Scientist: The target is a winged helix-turn-helix DNA-binding protein from Streptosporangiaceae, possibly just one domain of it.

Its sequence is: MTSDGDHPGRHSWTFLSNHAHVLACLDRDPDATMREVAAQVGITLRGVQAIVADLAREGYVHVERQGRRNHYTVLRDRPLRHPLERHASVGGLLGALRPEQAAHRADVG

The starting design, an 86-residue helical minibinder, is: HMSEEEIRRMARDMIDGFIDEMLEELEEKGAKGKEELRREYVELIAPFLEMYQNEEFIRRVKELIDLAFEGRLEEAEKIFEELEAE

A model of the two together, with the target as the first chain:
Amino acid sequence: MTSDGDHPGRHSWTFLSNHAHVLACLDRDPDATMREVAAQVGITLRGVQAIVADLAREGYVHVERQGRRNHYTVLRDRPLRHPLERHASVGGLLGALRPEQAAHRADVG
Amino acid sequence: HMSEEEIRRMARDMIDGFIDEMLEELEEKGAKGKEELRREYVELIAPFLEMYQNEEFIRRVKELIDLAFEGRLEEAEKIFEELEAE
């Protein structure tokens, strides 16, 4: 089953996987709950939980529990996974998705 | 890159977060007839239990989940509090 979730384009596609969408959410809000992320991405809570587990295990997100909430740190210096994408970093990808991408690339350095 | 110790700490934090969400859902929805929800949470938690690699902790978490889905939320919450204090 595809995880595209986008209502207006039920039969359409998107350029990015839901793993990338979750990364974008956590990068913007490191203290987001998984329920909040699920609502933003448009998939189930279990779907987000599984994606975060993948990202944490593969070293794209660092997780630290702070009181009653987890705090997520997206590891922006990590290269993307696919050989066609490995020249790009996570931070480069996420920067391209923001309205102010040029002004906020300082998080790479 | 995470060390083995960092991996285990991250796994523990993931487990604690899932348990907290599970208990909250059961408080809201009740435990009756929630076999599918139980299975979903077990599937989410199990890989992190394997990463955490502590047999006693695994038994305590399994007991916690069993109690929670039997409707004994206060007992499950007590176990959770004990585990968090460790």

What is the site like?

Colleague: The target's helices present nonpolar M34, L45, V52, A53 and A56 among polar Q49 and charged R35, R46 and R57. Its strands and a loop add V63, R65, R68 and N70. All structures and outcomes here are computed predictions, not measurements. I mark target residues as such; the rest are the binder's.

Scientist: What does E25T do in helix 1?

Colleague: It ranks far worse than the start, our template. E25 forms a salt bridge with target R46, which short, neutral threonine cannot make. That loss may matter, but the variant has no reliable placement.

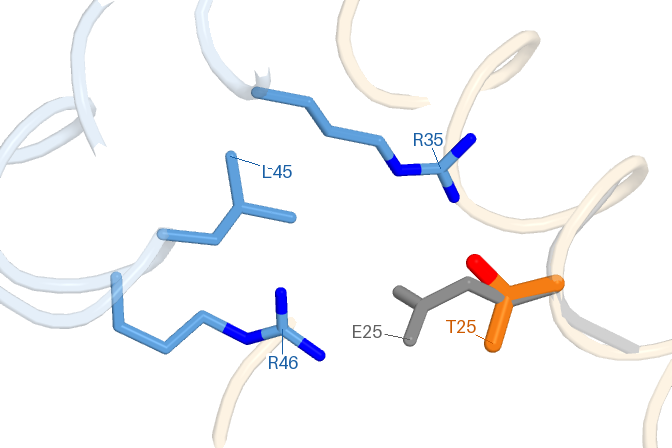
E25T laid onto the earlier pose, with the old side chain gray, the new one orange and target R35, L45 and R46 blue. Only one of the repeated predictions is pictured each time, with dashes for its possible hydrogen bonds; some don't hold up in repeat predictions, and the text doesn't count them.

Scientist: And E24D with E25Q?

Colleague: The calculation disfavors the pair. E24 only grazes target R35, while glutamine keeps E25's length without its charge. Losing the salt bridge could again be responsible, though the pose is uncertain and neither mutation is isolated.

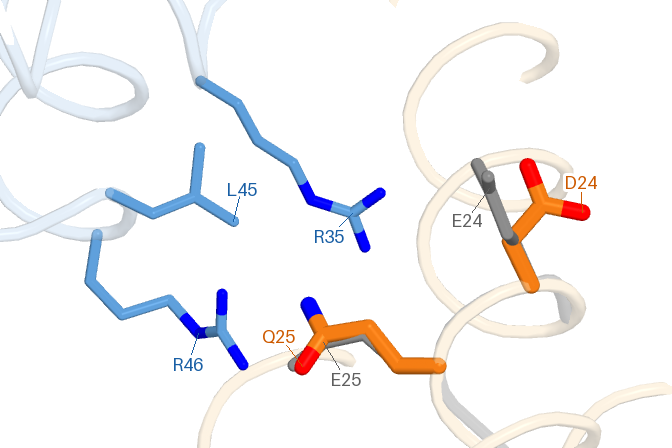
E24D and E25Q laid onto the earlier pose, near target R35, L45 and R46.

Scientist: What about D16F in helix 1 with K34L in helix 2?

Colleague: The modelled interaction gets far stronger, and this becomes the template. Both D16 and F16 lie against target R65, but a ring offers arginine a broad face, which may suit it better. Position 34 has no lasting target contact either way. Elsewhere, F18 gains target L45 and D13's backbone hydrogen-bonds to target N70. The credit belongs to the pair.

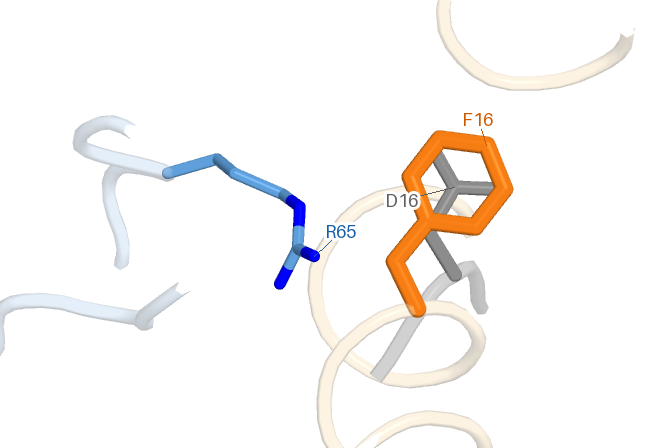
D16F beside target R65.

Scientist: How do D20A and E21D fare in helix 1?

Colleague: They are predicted to be tolerated, with no gain, so the template stays. Alanine gives up a salt bridge to target R65. E21 engages target T33, M34 and R35, whereas the shorter aspartate hydrogen-bonds to target Q49. The binder shifts, and new M14 contacts with target A53 and A56 may compensate.

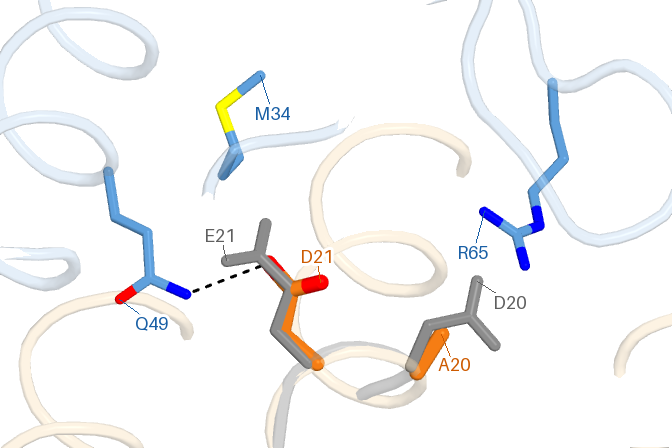
D20A and E21D with target M34, Q49 and R65, the old binder laid onto the new pose.

Scientist: What happens with L44Y in helix 2?

Colleague: It is predicted to impair binding severely. Leucine nestles against target L45, R46 and Q49, with a backbone hydrogen bond to the last. Tyrosine loses that bond and the contact with target L45, as F18 also loses touch with that leucine. The larger ring probably fits poorly here.

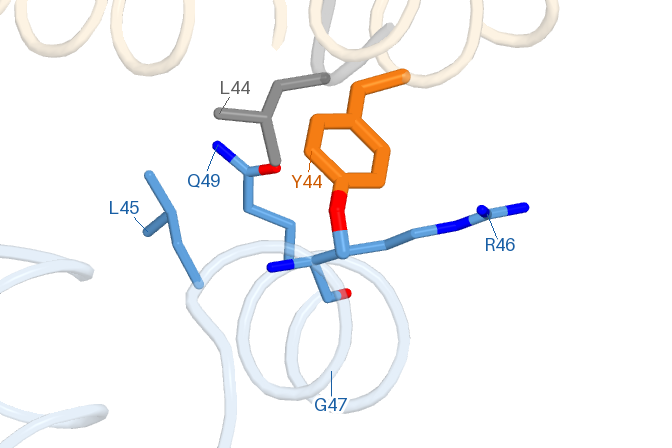
L44Y among target L45, R46, G47 and Q49.

Scientist: And F16W together with E84V in helix 4?

Colleague: That trial ranks far worse. Tryptophan still rests on target R65, but valine cannot keep E84's salt bridge to it, and D20 switches to target R68. Either the extra bulk or the lost charge pairing could be responsible.

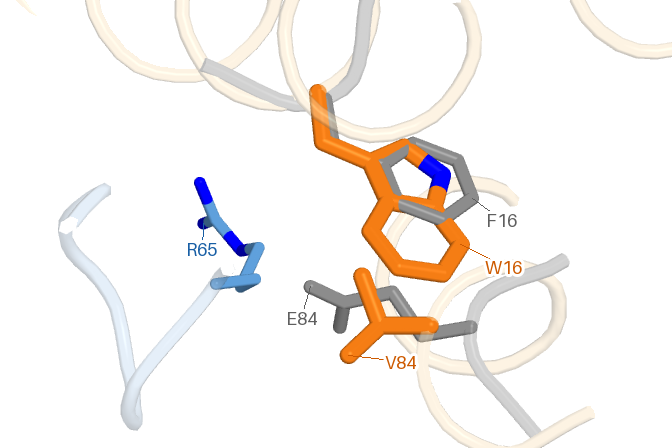
F16W and E84V around target R65.

Scientist: What of M14F and G17A in helix 1?

Colleague: They are strongly disfavored by the calculation. M14 touches target V52 and V63, and phenylalanine adds target A56 and Y72. Position 17 only brushes target R65 and N70, before and after. Both residues grow, so crowding is conceivable, but the contacts don't explain the drop.

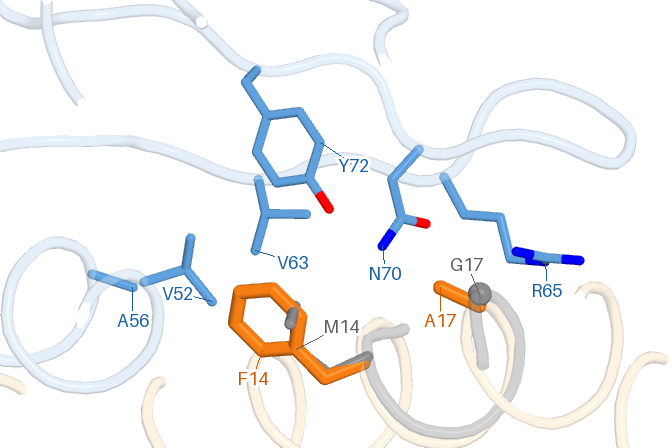
M14F and G17A with target V52, A56, V63, R65, N70 and Y72.

Scientist: How about D20M with E21Y?

Colleague: The modelled interaction gets weaker. Methionine trades the salt bridge with target R65 for packing against target R68. Tyrosine keeps a hydrogen bond to target M34's backbone and reaches target L45, but lets go of target R35, and the pose moves. The new packing apparently doesn't repay the lost polar contacts.

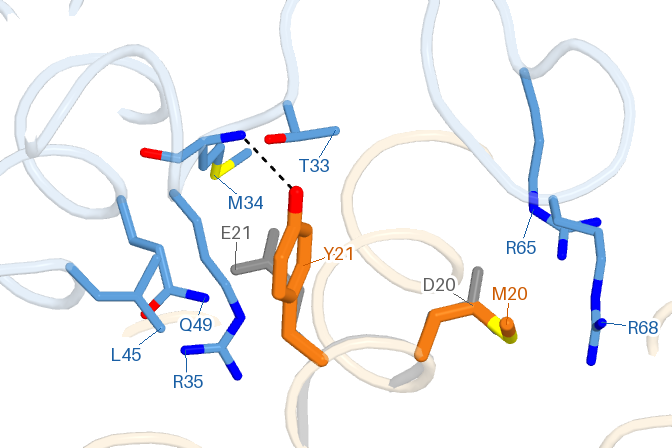
D20M and E21Y with target T33, M34, R35, L45, Q49, R65 and R68, the old binder laid onto the new pose.

Scientist: What do F16Y and F18Y do?

Colleague: Together they are predicted to be very damaging. Y16 stays against target R65. In helix 1, F18 contacts target M34, L45 and Q49; tyrosine gains a hydrogen bond to target Q49's backbone but loses the leucine. A hydroxyl may be unwelcome in that largely nonpolar spot, though either mutation could be at fault.

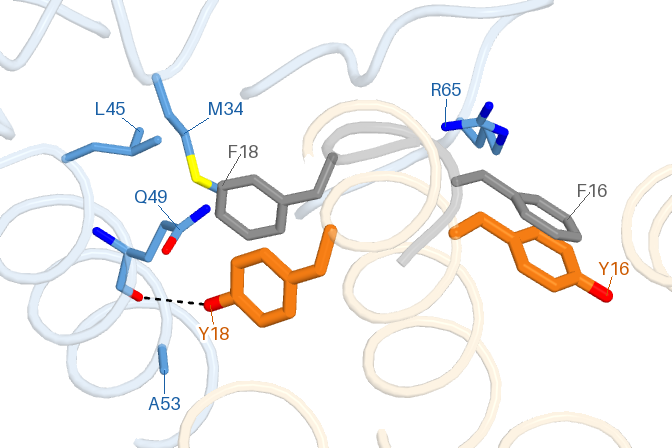
F16Y and F18Y with target M34, L45, Q49, A53 and R65.

Scientist: And M10F in helix 1?

Colleague: It is predicted to improve binding and joins the template. Phenylalanine keeps methionine's contacts with target A56 and V63 and adds target A53, although M2 leaves target R57. Small alanines plausibly leave a shallow nonpolar surface that a rigid ring covers well.

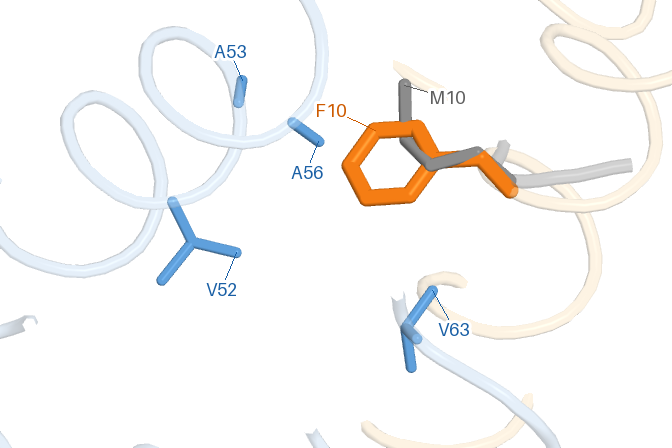
M10F with target V52, A53, A56 and V63.

Scientist: What comes of F16D with F48N?

Colleague: The design ranks far worse. Position 16 returns to aspartate, still touching target R65. In helix 2, N48 hydrogen-bonds to target Q49 where F48 leans on it, and L44's backbone bond to that glutamine disappears. Losing either ring may cost more than the new bond provides.

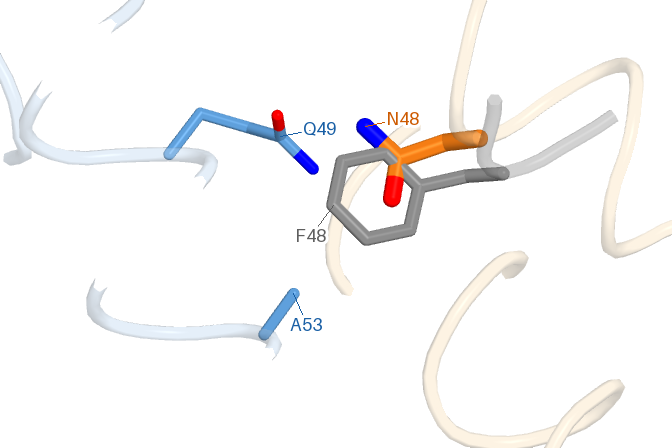
F48N near target Q49 and A53.

Scientist: And M14F with L34K?

Colleague: The modelled interaction becomes much weaker. F14 keeps target V52 and adds target M34, while E21 loses its hold on target T33 and M34. The restored lysine makes no steady target contact. The ring may displace E21; both trials containing M14F fare badly, but neither isolates it.

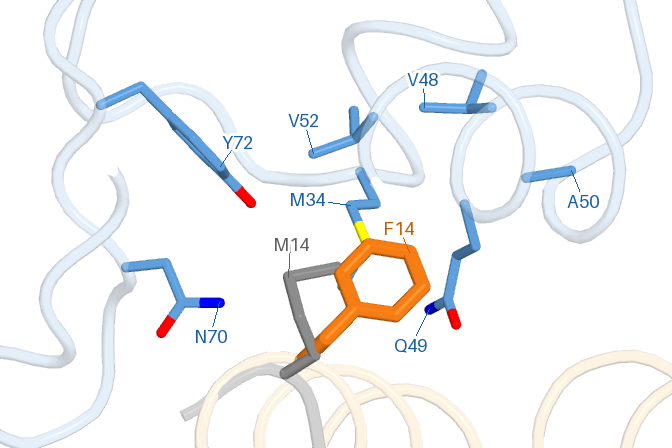
M14F among target M34, V48, Q49, A50, V52, N70 and Y72.

Scientist: What about M51D in helix 2 and F80Y in helix 4?

Colleague: The calculation favors them, and both enter the template. Tyrosine preserves the ring's contact with target R68 and adds hydrogen bonds to target R65 and R68, while D13's hydrogen bond and E84's salt bridge to target R65 go. Position 51 has no persistent target contact in either form. The hydroxyl is a plausible cause, but D51 may contribute.

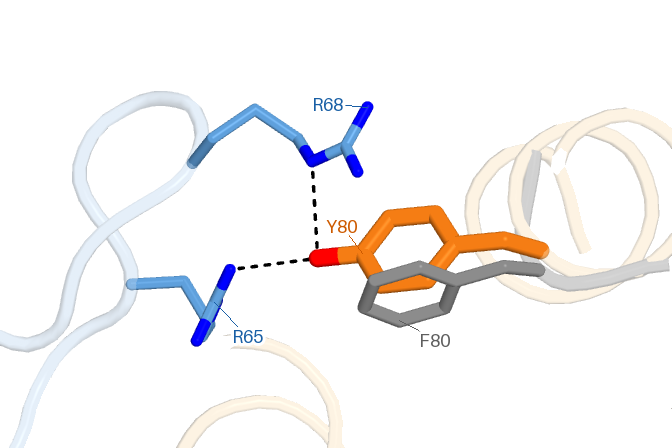
F80Y beside target R65 and R68.

Scientist: How do D13T in helix 1 and E77S in helix 4 compare?

Colleague: They rank about level with the template and aren't kept. Threonine retains aspartate's contacts with target V63, R65 and N70 and adds target E64. Serine drops a salt bridge to target R68, but E84 forms one, perhaps balancing the loss.

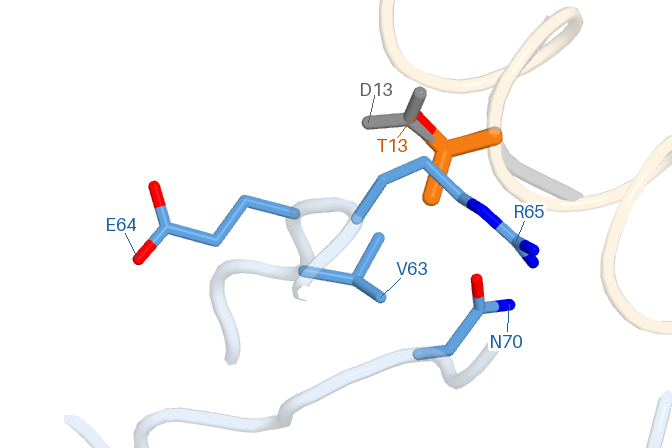
D13T with target V63, E64, R65 and N70.

Scientist: What does F16R do?

Colleague: It is predicted to impair binding. Arginine still lies against target R65, but D13 loses its contact there, and Y80 its hydrogen bond to target R68. Neighboring positive charges probably unsettle this region.

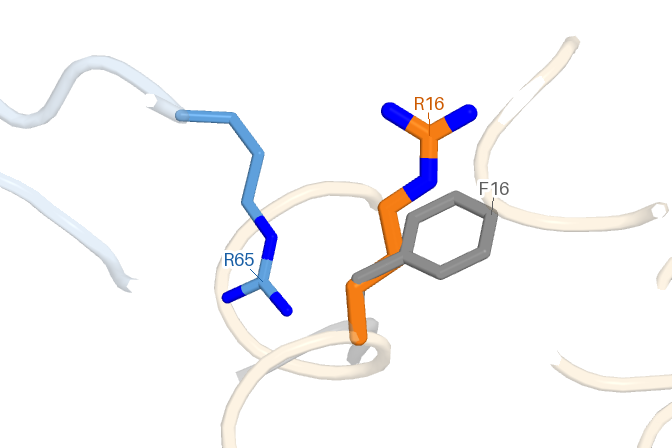
F16R beside target R65.

Scientist: And D20P with E21D?

Colleague: This pair is heavily disfavored by the calculation. Proline removes salt bridges to target R65 and R68 and may distort helix 1. D21 only skims the target, losing the hydrogen bonds to the backbone of target M34 and R35. Since E21D is tolerated alongside D20A on an earlier template, proline is the likelier cause.

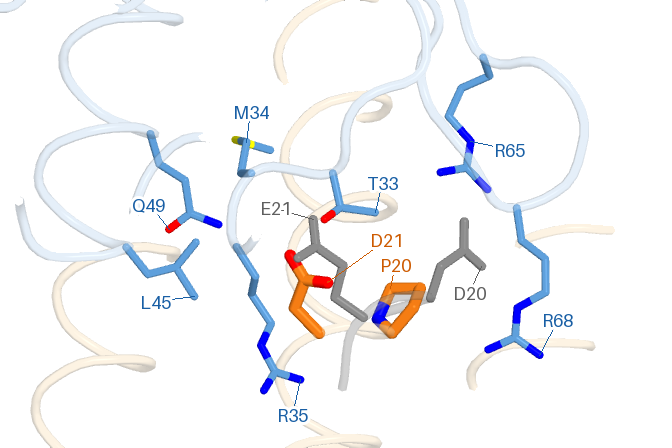
D20P and E21D with target T33, M34, R35, L45, Q49, R65 and R68.

Scientist: What about E40F and P47L in helix 2?

Colleague: They rank far worse. Both original residues hardly reach the target, whereas F40 meets target R46 and Q49, and L47's backbone hydrogen-bonds to target R57. However, the binder shifts, with F10 losing target V52 and A53. The new contacts seem to come at the expense of helix 1's fit.

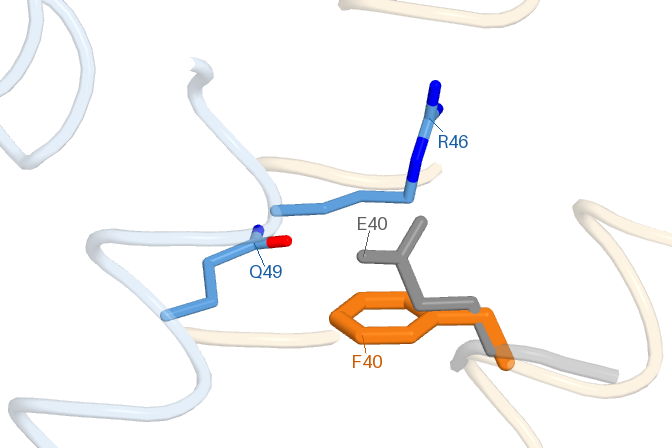
E40F with target R46 and Q49, the old binder laid onto the new pose.

Scientist: And E21W?

Colleague: It is predicted to be highly damaging. Glutamate sits against target T33, M34 and R35, hydrogen-bonding to the backbone of the latter two. A bulky indole cannot accept such bonds, which may explain the result, although the variant cannot be placed with confidence.

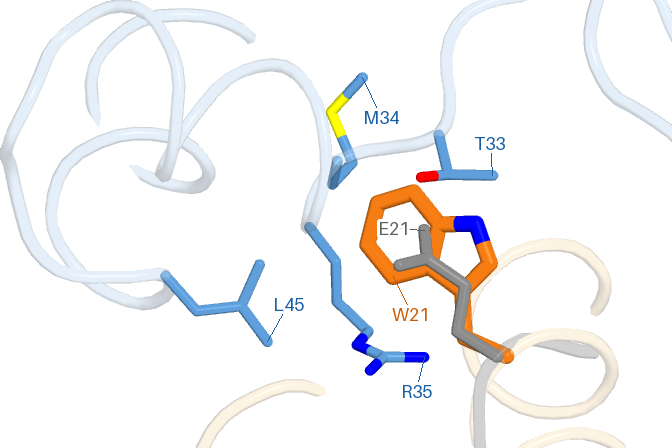
E21W laid onto the earlier pose, near target T33, M34, R35 and L45.

Scientist: Which design is best overall?

Colleague: The one carrying M10F, D16F, K34L, M51D and F80Y. It ranks far better than the start, and its interface is confidently predicted.

Its sequence is: HMSEEEIRRFARDMIFGFIDEMLEELEEKGAKGLEELRREYVELIAPFLEDYQNEEFIRRVKELIDLAFEGRLEEAEKIYEELEAE

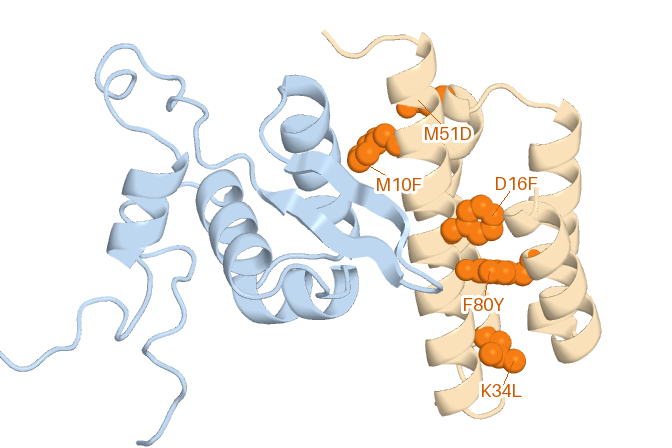
The final complex, with the target pale blue, the binder pale orange and side chains that differ from the start as orange spheres.

Scientist: So what does this target want from a binder?

Colleague: The predictions favor a closely fitted nonpolar center, carried by helix 1 with help from helix 2. F10 covers target V52, A53, A56 and V63, while M14, F18, L44 and F48 meet the surface formed by target M34, L45, Q49 and V52. By target R65 and R68, they favor designs with phenylalanine at 16 and tyrosine at 80, though each arrives with a partner mutation.

Around that center, the favored design places acids. E21 reaches the backbone of target M34 and R35, E25 and E28 pair with target R35, and E43 with target R46. D20 and E77 also pair with target arginines but appear more replaceable.

The predictions argue against tryptophan at 21, tyrosine at 44, positive charge at 16 and removing the charge at 25. Less certainly, because the mutations come in pairs, they also disfavor phenylalanine at 14, tyrosine at 18, proline at 20 and asparagine at 48. Extra contacts alone do not ensure stronger predicted binding, especially when existing ones are lost in exchange.